How does a binder grip a helical surface where hydrophobic leucines and alanines lie among glutamates, lysines and arginines? Covering the nonpolar groups is favorable, but burying the nearby charges is costly unless they find polar partners. This is the problem posed by a site on a bacterial DUF86 domain-containing protein.

Target sequence: MVPLGIDREKIALQLERLEEYLKELEDIKERFKKGEEDKALLPAVERLLQITTEECLNIGSHLIAGLGLKRADTYKEVFVRLKDAGIISGKLGTVMEEFASFRNRLVHLYYEVSRKEIISKLEETGFLREFAQQILAYLEKNQT

Starting binder, a 112-residue nanobody (VHH): EVQLVESGGGLVQAGGSLRLSCVASGITSRLIEMAWYRQPPGNERDWVATIVKELTAYADSVKGRFTVSRDNAKNTLYLQMNSLEPEDTATYYCWDWVRNIWGQGTLVTVSS

Computed backbone of the complex, before any changes:
């Protein structure tokens, strides 16, 4: 008998945290669209994009380890593994790889990320919610 | 200790609507991670919908027709079922995801 590698309570807490970040990200997106001063909001947008993407990575890594998938050596590879295993769709996998790359630039490269790029990424955050939804659907279909 | 009780099932004509309720008792915490499953006669239990806080996901067969929601003040989970089809005939169960507790089920029969 192979023990289950996915901790039900841990994955639930991770999904709850992700939903909390998604709500915060969606709220700040609406404030930004309403024309609130973007100079004051931009650091918060950057932080929310980073931590929301990181929570997606944490969930993906949990599934990779728990399902015995091939190890991911980079953040982009986390989403490659999920895509290849059919846990998330190919289109979503590609978008999530782009979010991983963007997160790495926010964290590791000086101020190379332009304001325009951050705003552009903020408009794509609906895919982060789609990621959460596809993970939920996978977990329910497989009852891990 | 914790009990889940479904209600709202019954006989409905194809194309109709029905709202199921699942009431939790014996706990003071909110219903946060909950799901609806259904078991068609003579078949295995199938996933229908899940809610985690406000995050929702649906099985392909019900997407666009069913809506899961929650009223924390009443400790109640809902399943709004629209455009019902005979293939939706099943016993519907609510499930507390973290506590691994199932309700007793409520029968939905959709006639042609």
């Amino acid at each position: 008998m192979v023990p289950l590698g996915i901790d039900r309570e841990k994955i639930a807490l991770q999904l709850e945290r992700l939903e909390e970040y998604l709500k915060e990200l969606e709220d700040i997106k609406e404030r930004f669209k309403k024309g609130e001063e973007d100079k004051a909001l931009l650091p918060a947008v950057e932080r929310l994009l980073q931590i929301t993407t990181e929570e997606c990575l944490n969930i993906g890594s949990h599934l990779i380890a728990g399902l015995g998938l091939k190890r991911a050596d980079t953040y982009k590879e986390v989403f490659v593994r999920l895509k290849d295993a059919g846990i998330i769709s190919g289109k979503l996998g590609t978008v999530m790889e782009e979010f991983a790359s963007f997160r790495n630039r926010l964290v590791h490269l000086y101020y190379e990320v332009s304001r325009k790029e951050i705003i552009s990424k903020l408009e794509e955050t609906g895919f982060l919610r789609e990621f959460a939804q596809q993970i939920l659907a996978y977990l329910e279909k497989n009852q891990t | 200790e914790v009990q889940l009780v479904e209600s709202g099932g019954g006989l409905v004509q194809a194309g109709g609507s029905l709202r199921l309720s699942c009431v939790a008792s014996g706990i003071t915490s909110r219903l946060i991670e909950m799901a609806w499953y259904r078991q068609p006669p003579g078949n295995e239990r199938d996933w229908v919908a899940t809610i985690v806080k406000e995050l929702t996901a649906y099985a392909d067969s019900v997407k666009g027709r069913f809506t899961v929601s929650r009223d924390n003040a009443k400790n109640t989970l809902y399943l709004q079922m629209n455009s019902l089809e005979p293939e939706d005939t099943a016993t519907y169960y609510c499930w507390d995801w973290v506590r691994n507790i199932w309700g007793q089920g409520t029968l939905v029969t959709v006639s042609s």

All structures and binding effects here are computed rather than measured. Numbering runs sequentially along each chain, with no antibody scheme applied. The nanobody meets the target with its three variable loops, CDR1 to CDR3, and part of its framework. Each step alters the parent sequence, meaning the best binder so far, and only improvements are carried forward.

## Step 1: Position 33

Binder Glu33, in CDR1, rests against target Ala12 and the like-charged Glu16. True or false: changing Glu33 to Asp weakens binding?

Result: False, predicted binding is stronger, and the change is kept. Asp33 leaves Ala12 but stays near Glu16. The repulsion therefore persists, and the contacts offer no clear explanation.

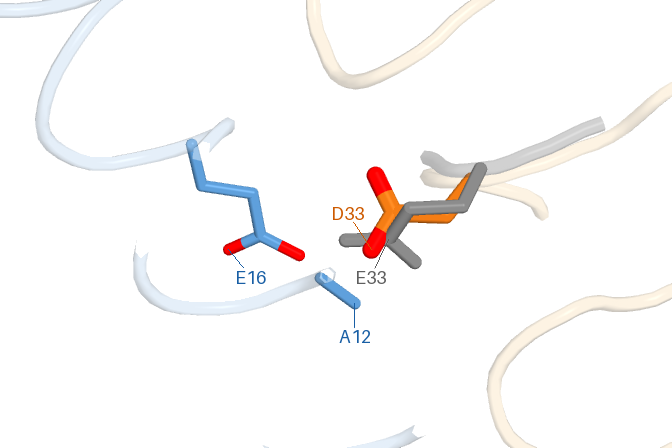
Glu33 to Asp beside target Ala12 and Glu16, with the old side chain gray, the new one orange and target residues blue. The close-ups each come from a single predicted structure, whose polar contacts are dashed; the text follows the consensus of the predictions, so the two can differ.

## Step 2: Position 53

In CDR2, Lys53 touches target Glu16 and forms a salt bridge with Glu20. Is the Lys53 to Arg variant a stronger binder than the parent sequence?

Result: No, it is predicted to be weaker. Arg53 touches Ala12 and bridges to Glu16 instead of Glu20, perhaps a less useful pairing in this setting.

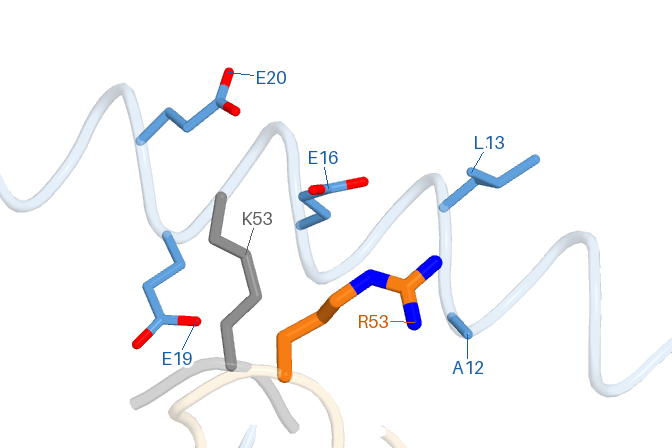
Lys53 to Arg near target Glu16, Glu19 and Glu20.

## Step 3: Position 57

Ala57 of CDR2 lies against target Leu136. How is binding affected by changing Ala57 to Ser?

Result: Negatively, with a large predicted loss. Ser57 retains the contact and adds a hydrogen bond to the backbone of target Gln133. That bond may not repay the cost of stripping water from a hydroxyl beside a leucine.

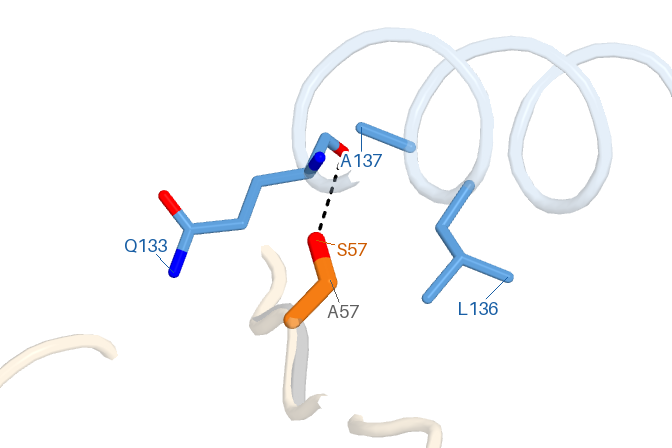
Ala57 to Ser near target Gln133, Leu136 and Ala137.

## Step 4: Position 97

Trp97 of CDR3 covers a nonpolar target patch including Ile11, Ala12, Leu15, Leu136 and Leu139, and hydrogen-bonds to Glu140. Does changing Trp97 to Arg disrupt association?

Result: Yes, modelled association is weakened. Arg97 gains a salt bridge to Glu140 but abandons the patch and approaches the target's positive Arg8. The lost packing probably outweighs the new bridge.

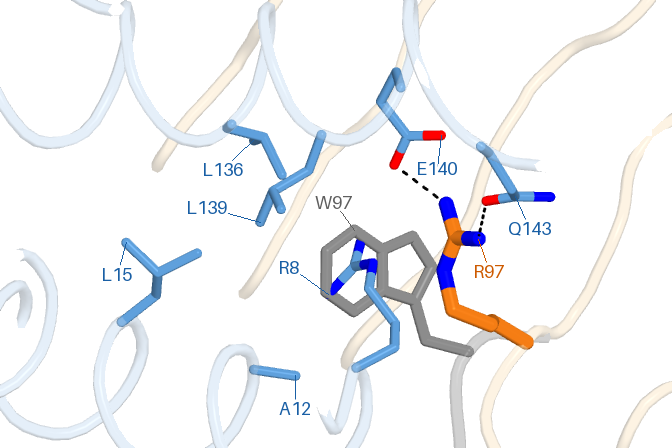
Trp97 to Arg near target Arg8, Leu15, Leu139 and Glu140.

## Step 5: Position 50

Thr50 of CDR2 touches target Leu136 and hydrogen-bonds to Glu140. Does changing Thr50 to Asp reduce the binder's hold?

Result: Yes, the predicted hold is greatly reduced, and no reliable bound structure emerges. A likely cause is that a negative charge replaces a hydrogen-bond donor facing the negative Glu140.

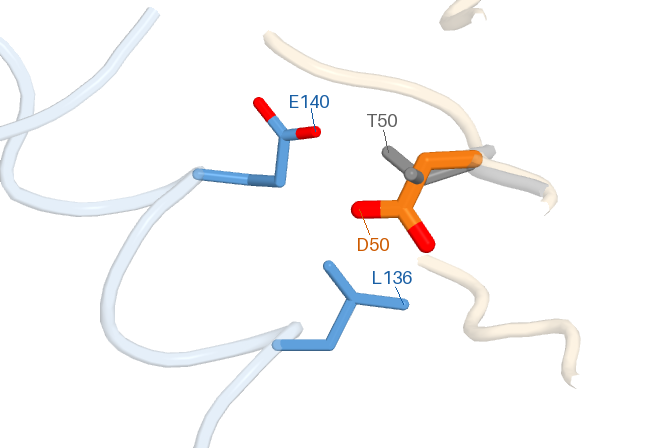
Thr50 to Asp, laid onto the earlier design's pose, near target Leu136 and Glu140.

## Step 6: Position 32

Ile32 of CDR1 only grazes target Glu16. Is changing Ile32 to Val likely to harm binding?

Result: No, it is predicted to be neutral, and Ile32 stays. Valine makes equally little contact, so the missing carbon presumably matters little.

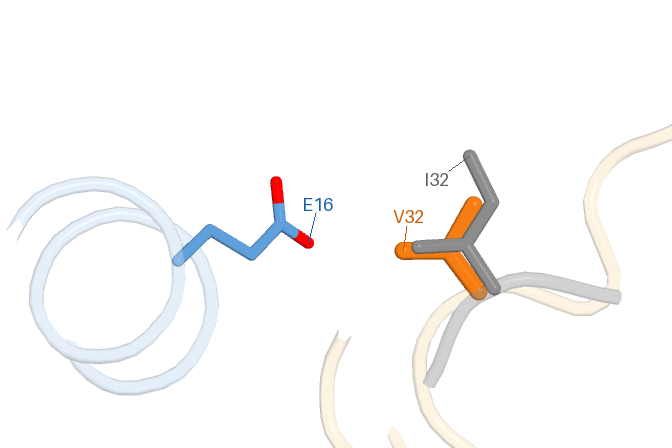
Ile32 to Val beside target Glu16.

## Step 7: Positions 53, 54 and 97

Binder Lys53 and Glu54, both in CDR2, pair with target Glu20 and Lys23 respectively, while binder Trp97 covers the nonpolar patch. True or false: changing Lys53 to Arg, Glu54 to Gly and Trp97 to Arg together weakens binding?

Result: True, computed binding is far weaker. Arg53 bridges to target Glu16 and Glu20, and Arg97 to Glu140. However, the tryptophan packing, the Lys23 bridge and binder Tyr37's hydrogen bond to Glu140 all disappear. These losses may add up, but no single change can be blamed.

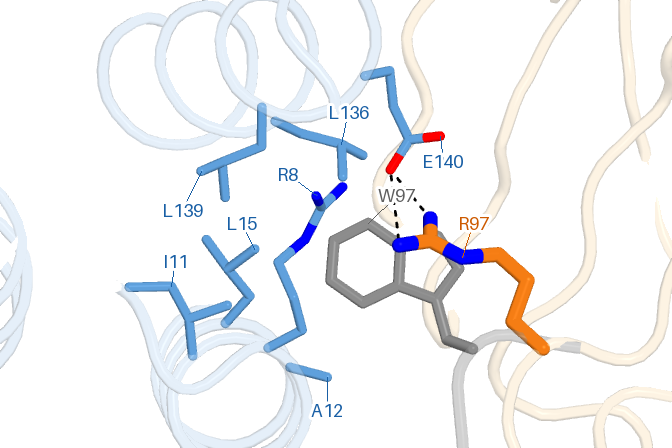
Trp97 to Arg in the combined variant, near target Arg8, Leu15 and Glu140.

## Step 8: Position 33

Binder Asp33 still sits against the target's negative Glu16. Is the Asp33 to Tyr variant a stronger binder than the parent sequence?

Result: Yes, it is predicted to be stronger, and becomes the parent sequence. Tyr33 reaches target Ala12, Leu15 and Leu136 and hydrogen-bonds to Glu140. Binder Arg30 now pairs with Glu16, and binder Ile32 meets target Ala12 and Leu13. Both the added packing and the removal of a repelling charge probably help.

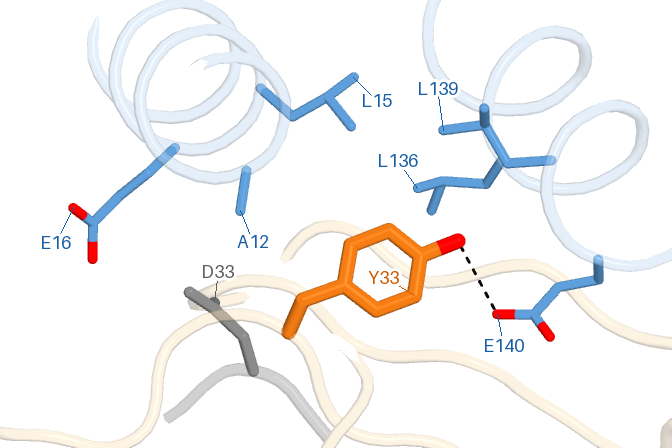
Asp33 to Tyr near target Ala12, Leu15, Glu16, Leu136 and Glu140.

## Step 9: Position 97

With Tyr33 present, binder Trp97 touches target Arg8 and Ile11 and hydrogen-bonds to Gln143. How is binding affected by changing Trp97 to Arg now?

Result: Hardly at all in the prediction, so Trp97 stays. Arg97 keeps a backbone hydrogen bond to Arg8 and also bonds to the backbone of target Thr144. Tyr33 now covers much of the nonpolar patch, which may make tryptophan more dispensable than in step 4.

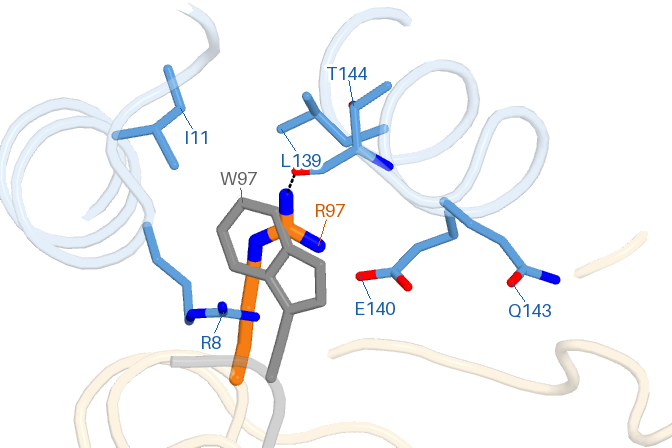
Trp97 to Arg near target Arg8, Gln143 and Thr144.

## Step 10: Position 32

Binder Ile32 now rests on target Ala12 and Leu13. Does changing Ile32 to Arg disrupt association?

Result: No, modelled association is about the same, and the change is not kept. Arg32 preserves both contacts and bridges to target Glu16, which may add little because binder Arg30 already pairs with that charge.

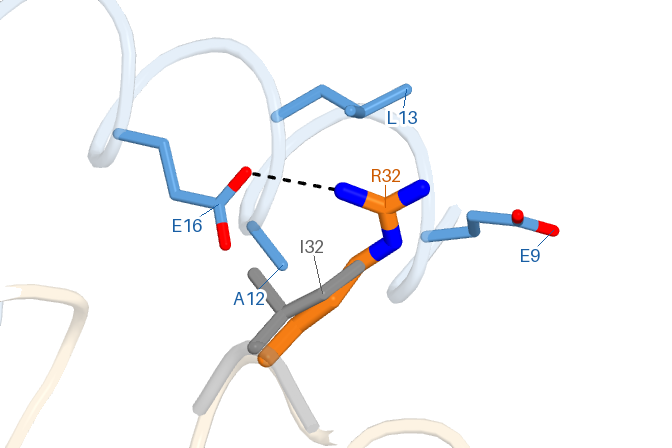
Ile32 to Arg near target Ala12, Leu13 and Glu16.

## Step 11: Position 54

Binder Glu54 pairs with target Lys23 but lies near the like-charged Glu19. Does changing Glu54 to Val loosen the binder's hold?

Result: Yes, the predicted hold is much looser. Val54 loses the salt bridge and presses against Glu19. The cause could be the missing bridge or a poor fit of branched, nonpolar valine at this charged edge.

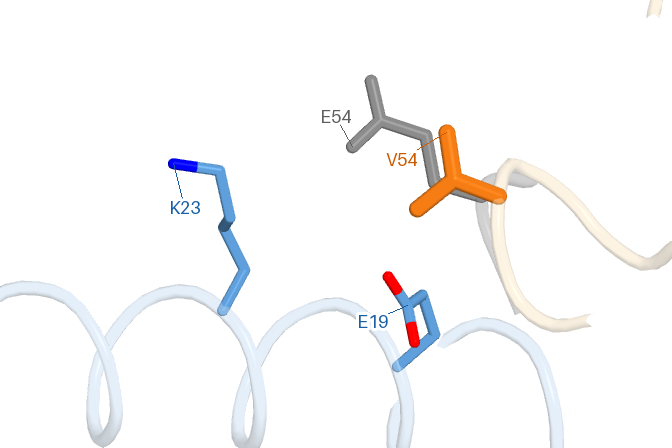
Glu54 to Val beside target Glu19 and Lys23.

## Step 12: Position 52

Val52 of CDR2 nestles against target Leu15 and Glu16. Is changing Val52 to Phe likely to harm binding?

Result: Yes, it is predicted to be very harmful, and the binder cannot be placed with confidence. The ring is probably too bulky for the space valine fills.

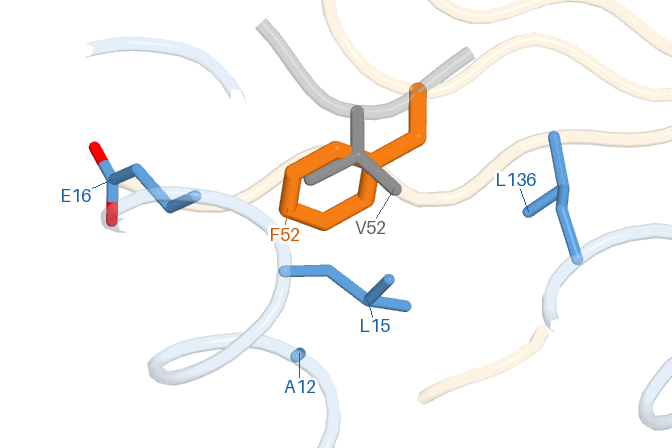
Val52 to Phe near target Leu15, Glu16 and Leu136.

## Step 13: Position 54

The parent sequence retains Glu54, bridged to target Lys23 and close to Glu19. True or false: changing Glu54 to Asn weakens binding?

Result: False, computed binding barely shifts, and Glu54 stays. Asn54 touches Glu19 and also lacks the bridge. Valine's penalty therefore seems to come more from its shape or nonpolar character than from the missing charge.

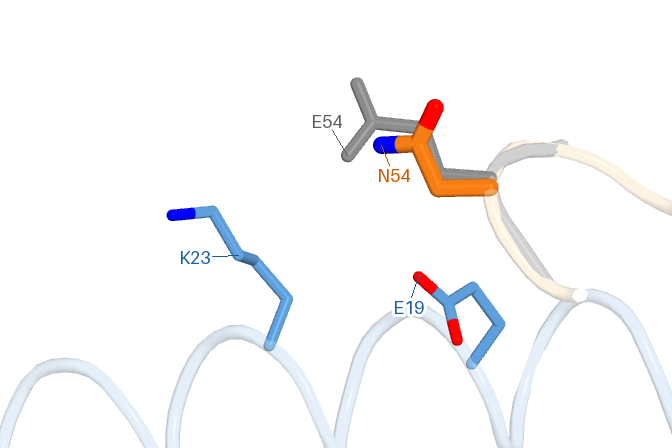
Glu54 to Asn beside target Glu19 and Lys23.

## Step 14: Position 55

Leu55 of CDR2 contacts target Glu19, Ala132 and Leu136, and its backbone hydrogen-bonds to Glu19. Is the Leu55 to Val variant a stronger binder than the parent sequence?

Result: No, it is predicted to be far weaker. Val55 keeps these neighbors and adds target Gln133, but loses the hydrogen bond. A shorter side chain that branches next to the backbone may seat the loop poorly.

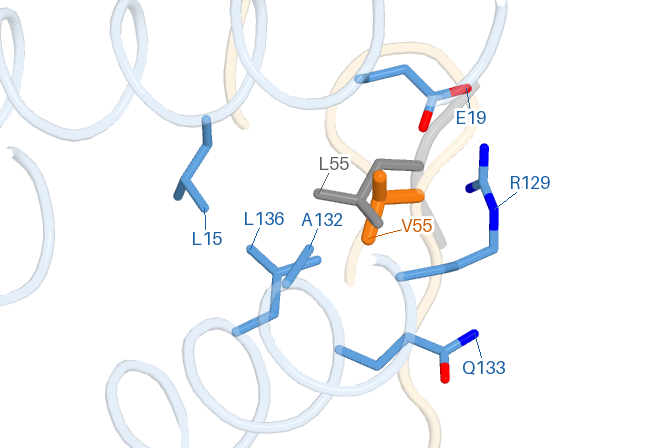
Leu55 to Val near target Glu19, Ala132, Gln133 and Leu136.

## Step 15: Position 33

Binder Tyr33 spans target Ala12, Leu15 and Leu136 and bonds to Glu140. How is binding affected by changing Tyr33 to Ser?

Result: Negatively, according to the prediction. Ser33 hydrogen-bonds to target Glu16 but gives up the ring's contacts. The binder also loses Arg30's salt bridge and Ile32's packing, suggesting a cost spread across CDR1.

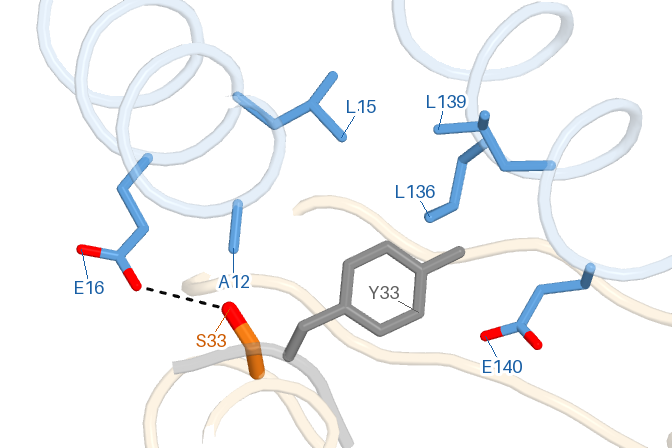
Tyr33 to Ser near target Leu15, Glu16, Leu136 and Glu140.

## Step 16: Positions 33, 53 and 97

In the binder, Tyr33 covers the nonpolar patch, Lys53 touches target Glu16, Glu19 and Glu20, and Trp97 meets target Arg8, Ile11 and Gln143. Does changing Tyr33 to Ala, Lys53 to Arg and Trp97 to Arg together disrupt association?

Result: No, modelled association is promoted, and all three changes enter the parent sequence. Ala33 only brushes target Ala12, while Arg53 bridges to Glu19. Arg97 bridges to target Glu140 and hydrogen-bonds with Arg8 and Thr144. Unlike in step 15, the binder's Arg30 and Ile32 contacts survive. Removing tyrosine may free Glu140 for Arg97, but the credit cannot be divided among the changes.

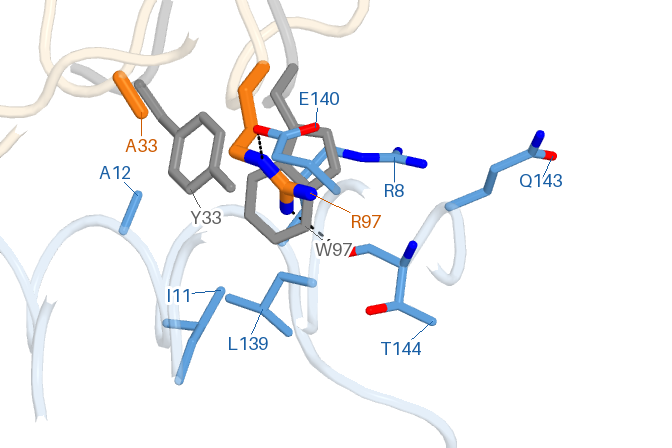
Trp97 to Arg and Tyr33 to Ala near target Arg8, Ala12, Glu140 and Thr144.

## Step 17: Position 55

Binder Leu55 now sits among target Leu15, Glu19, Ala132, Gln133 and Leu136. Does changing Leu55 to Met reduce the binder's hold?

Result: Yes, the expected hold is reduced. Met55 loses touch with Glu19 and Leu136, and binder Glu54 loses its bridge to target Lys23. As with valine, hydrophobicity alone seems insufficient without leucine's shape.

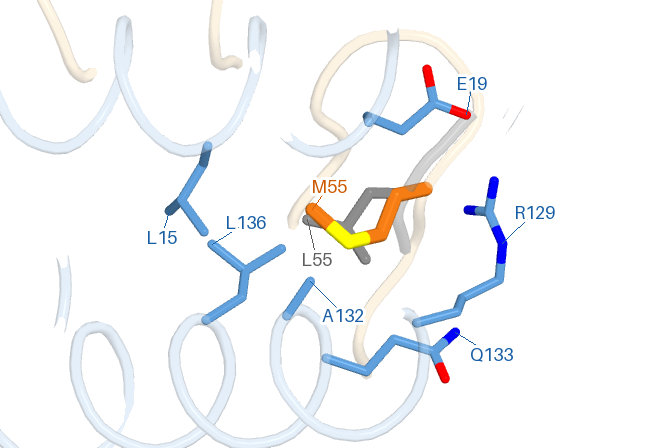
Leu55 to Met near target Leu15, Glu19, Ala132 and Leu136.

## Step 18: Position 97

Binder Arg97 links target Arg8, Glu140 and Thr144. Is changing Arg97 to Lys likely to harm binding?

Result: Yes, it is predicted to be harmful, so Arg97 stays. Lys97 preserves the Glu140 bridge but loses the other two partners. Arginine's longer reach and broader hydrogen-bonding group probably supply something that charge alone does not.

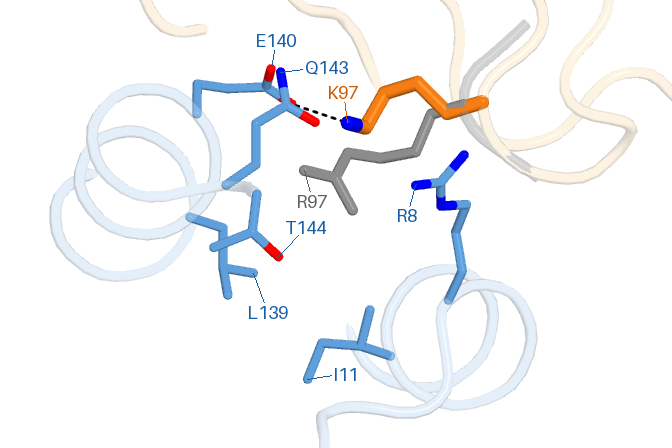
Arg97 to Lys near target Arg8, Glu140 and Thr144.

## What this target wants

The best design comes from step 16 and differs from the start by Glu33 to Ala, Lys53 to Arg and Trp97 to Arg. Its predicted binding is far better than the starting nanobody's, and its interface is modelled with confidence.

Final sequence: EVQLVESGGGLVQAGGSLRLSCVASGITSRLIAMAWYRQPPGNERDWVATIVRELTAYADSVKGRFTVSRDNAKNTLYLQMNSLEPEDTATYYCWDRVRNIWGQGTLVTVSS

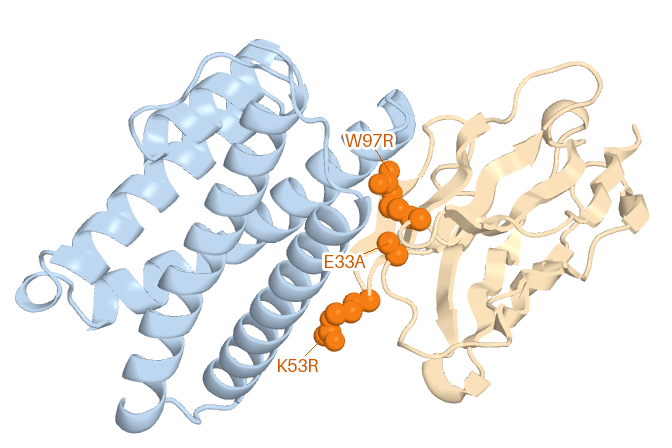
The whole final complex, with the target pale blue, the binder pale orange and side chains that differ from the start as orange spheres.

The predictions favor a closely fitted CDR2 over target Leu15 and Leu136: compact valine at binder position 52, leucine at 55 and small, nonpolar alanine at 57. Binder Thr50 offers a neutral hydroxyl to target Glu140, supported by framework Tyr37 and Trp47, neither of which is varied here.

Around this core, the favored design matches charges. Binder Arg30, Arg53 and Arg97 pair with target Glu16, Glu19 and Glu140 respectively. Binder position 54 accepts polar glutamate or asparagine, and position 32 tolerates both replacements tried.

Binder positions 33 and 97 are best chosen together. The predictions support either an aromatic ring on the nonpolar patch or, better still, Ala33 with Arg97 in the company of Arg53. They argue against an acid at 50, a bulky ring at 52, valine at 54, valine or methionine at 55, serine at 57 and lysine in place of Arg97. A new salt bridge or hydrogen bond does not by itself ensure better predicted binding, so weigh each against the contacts it displaces.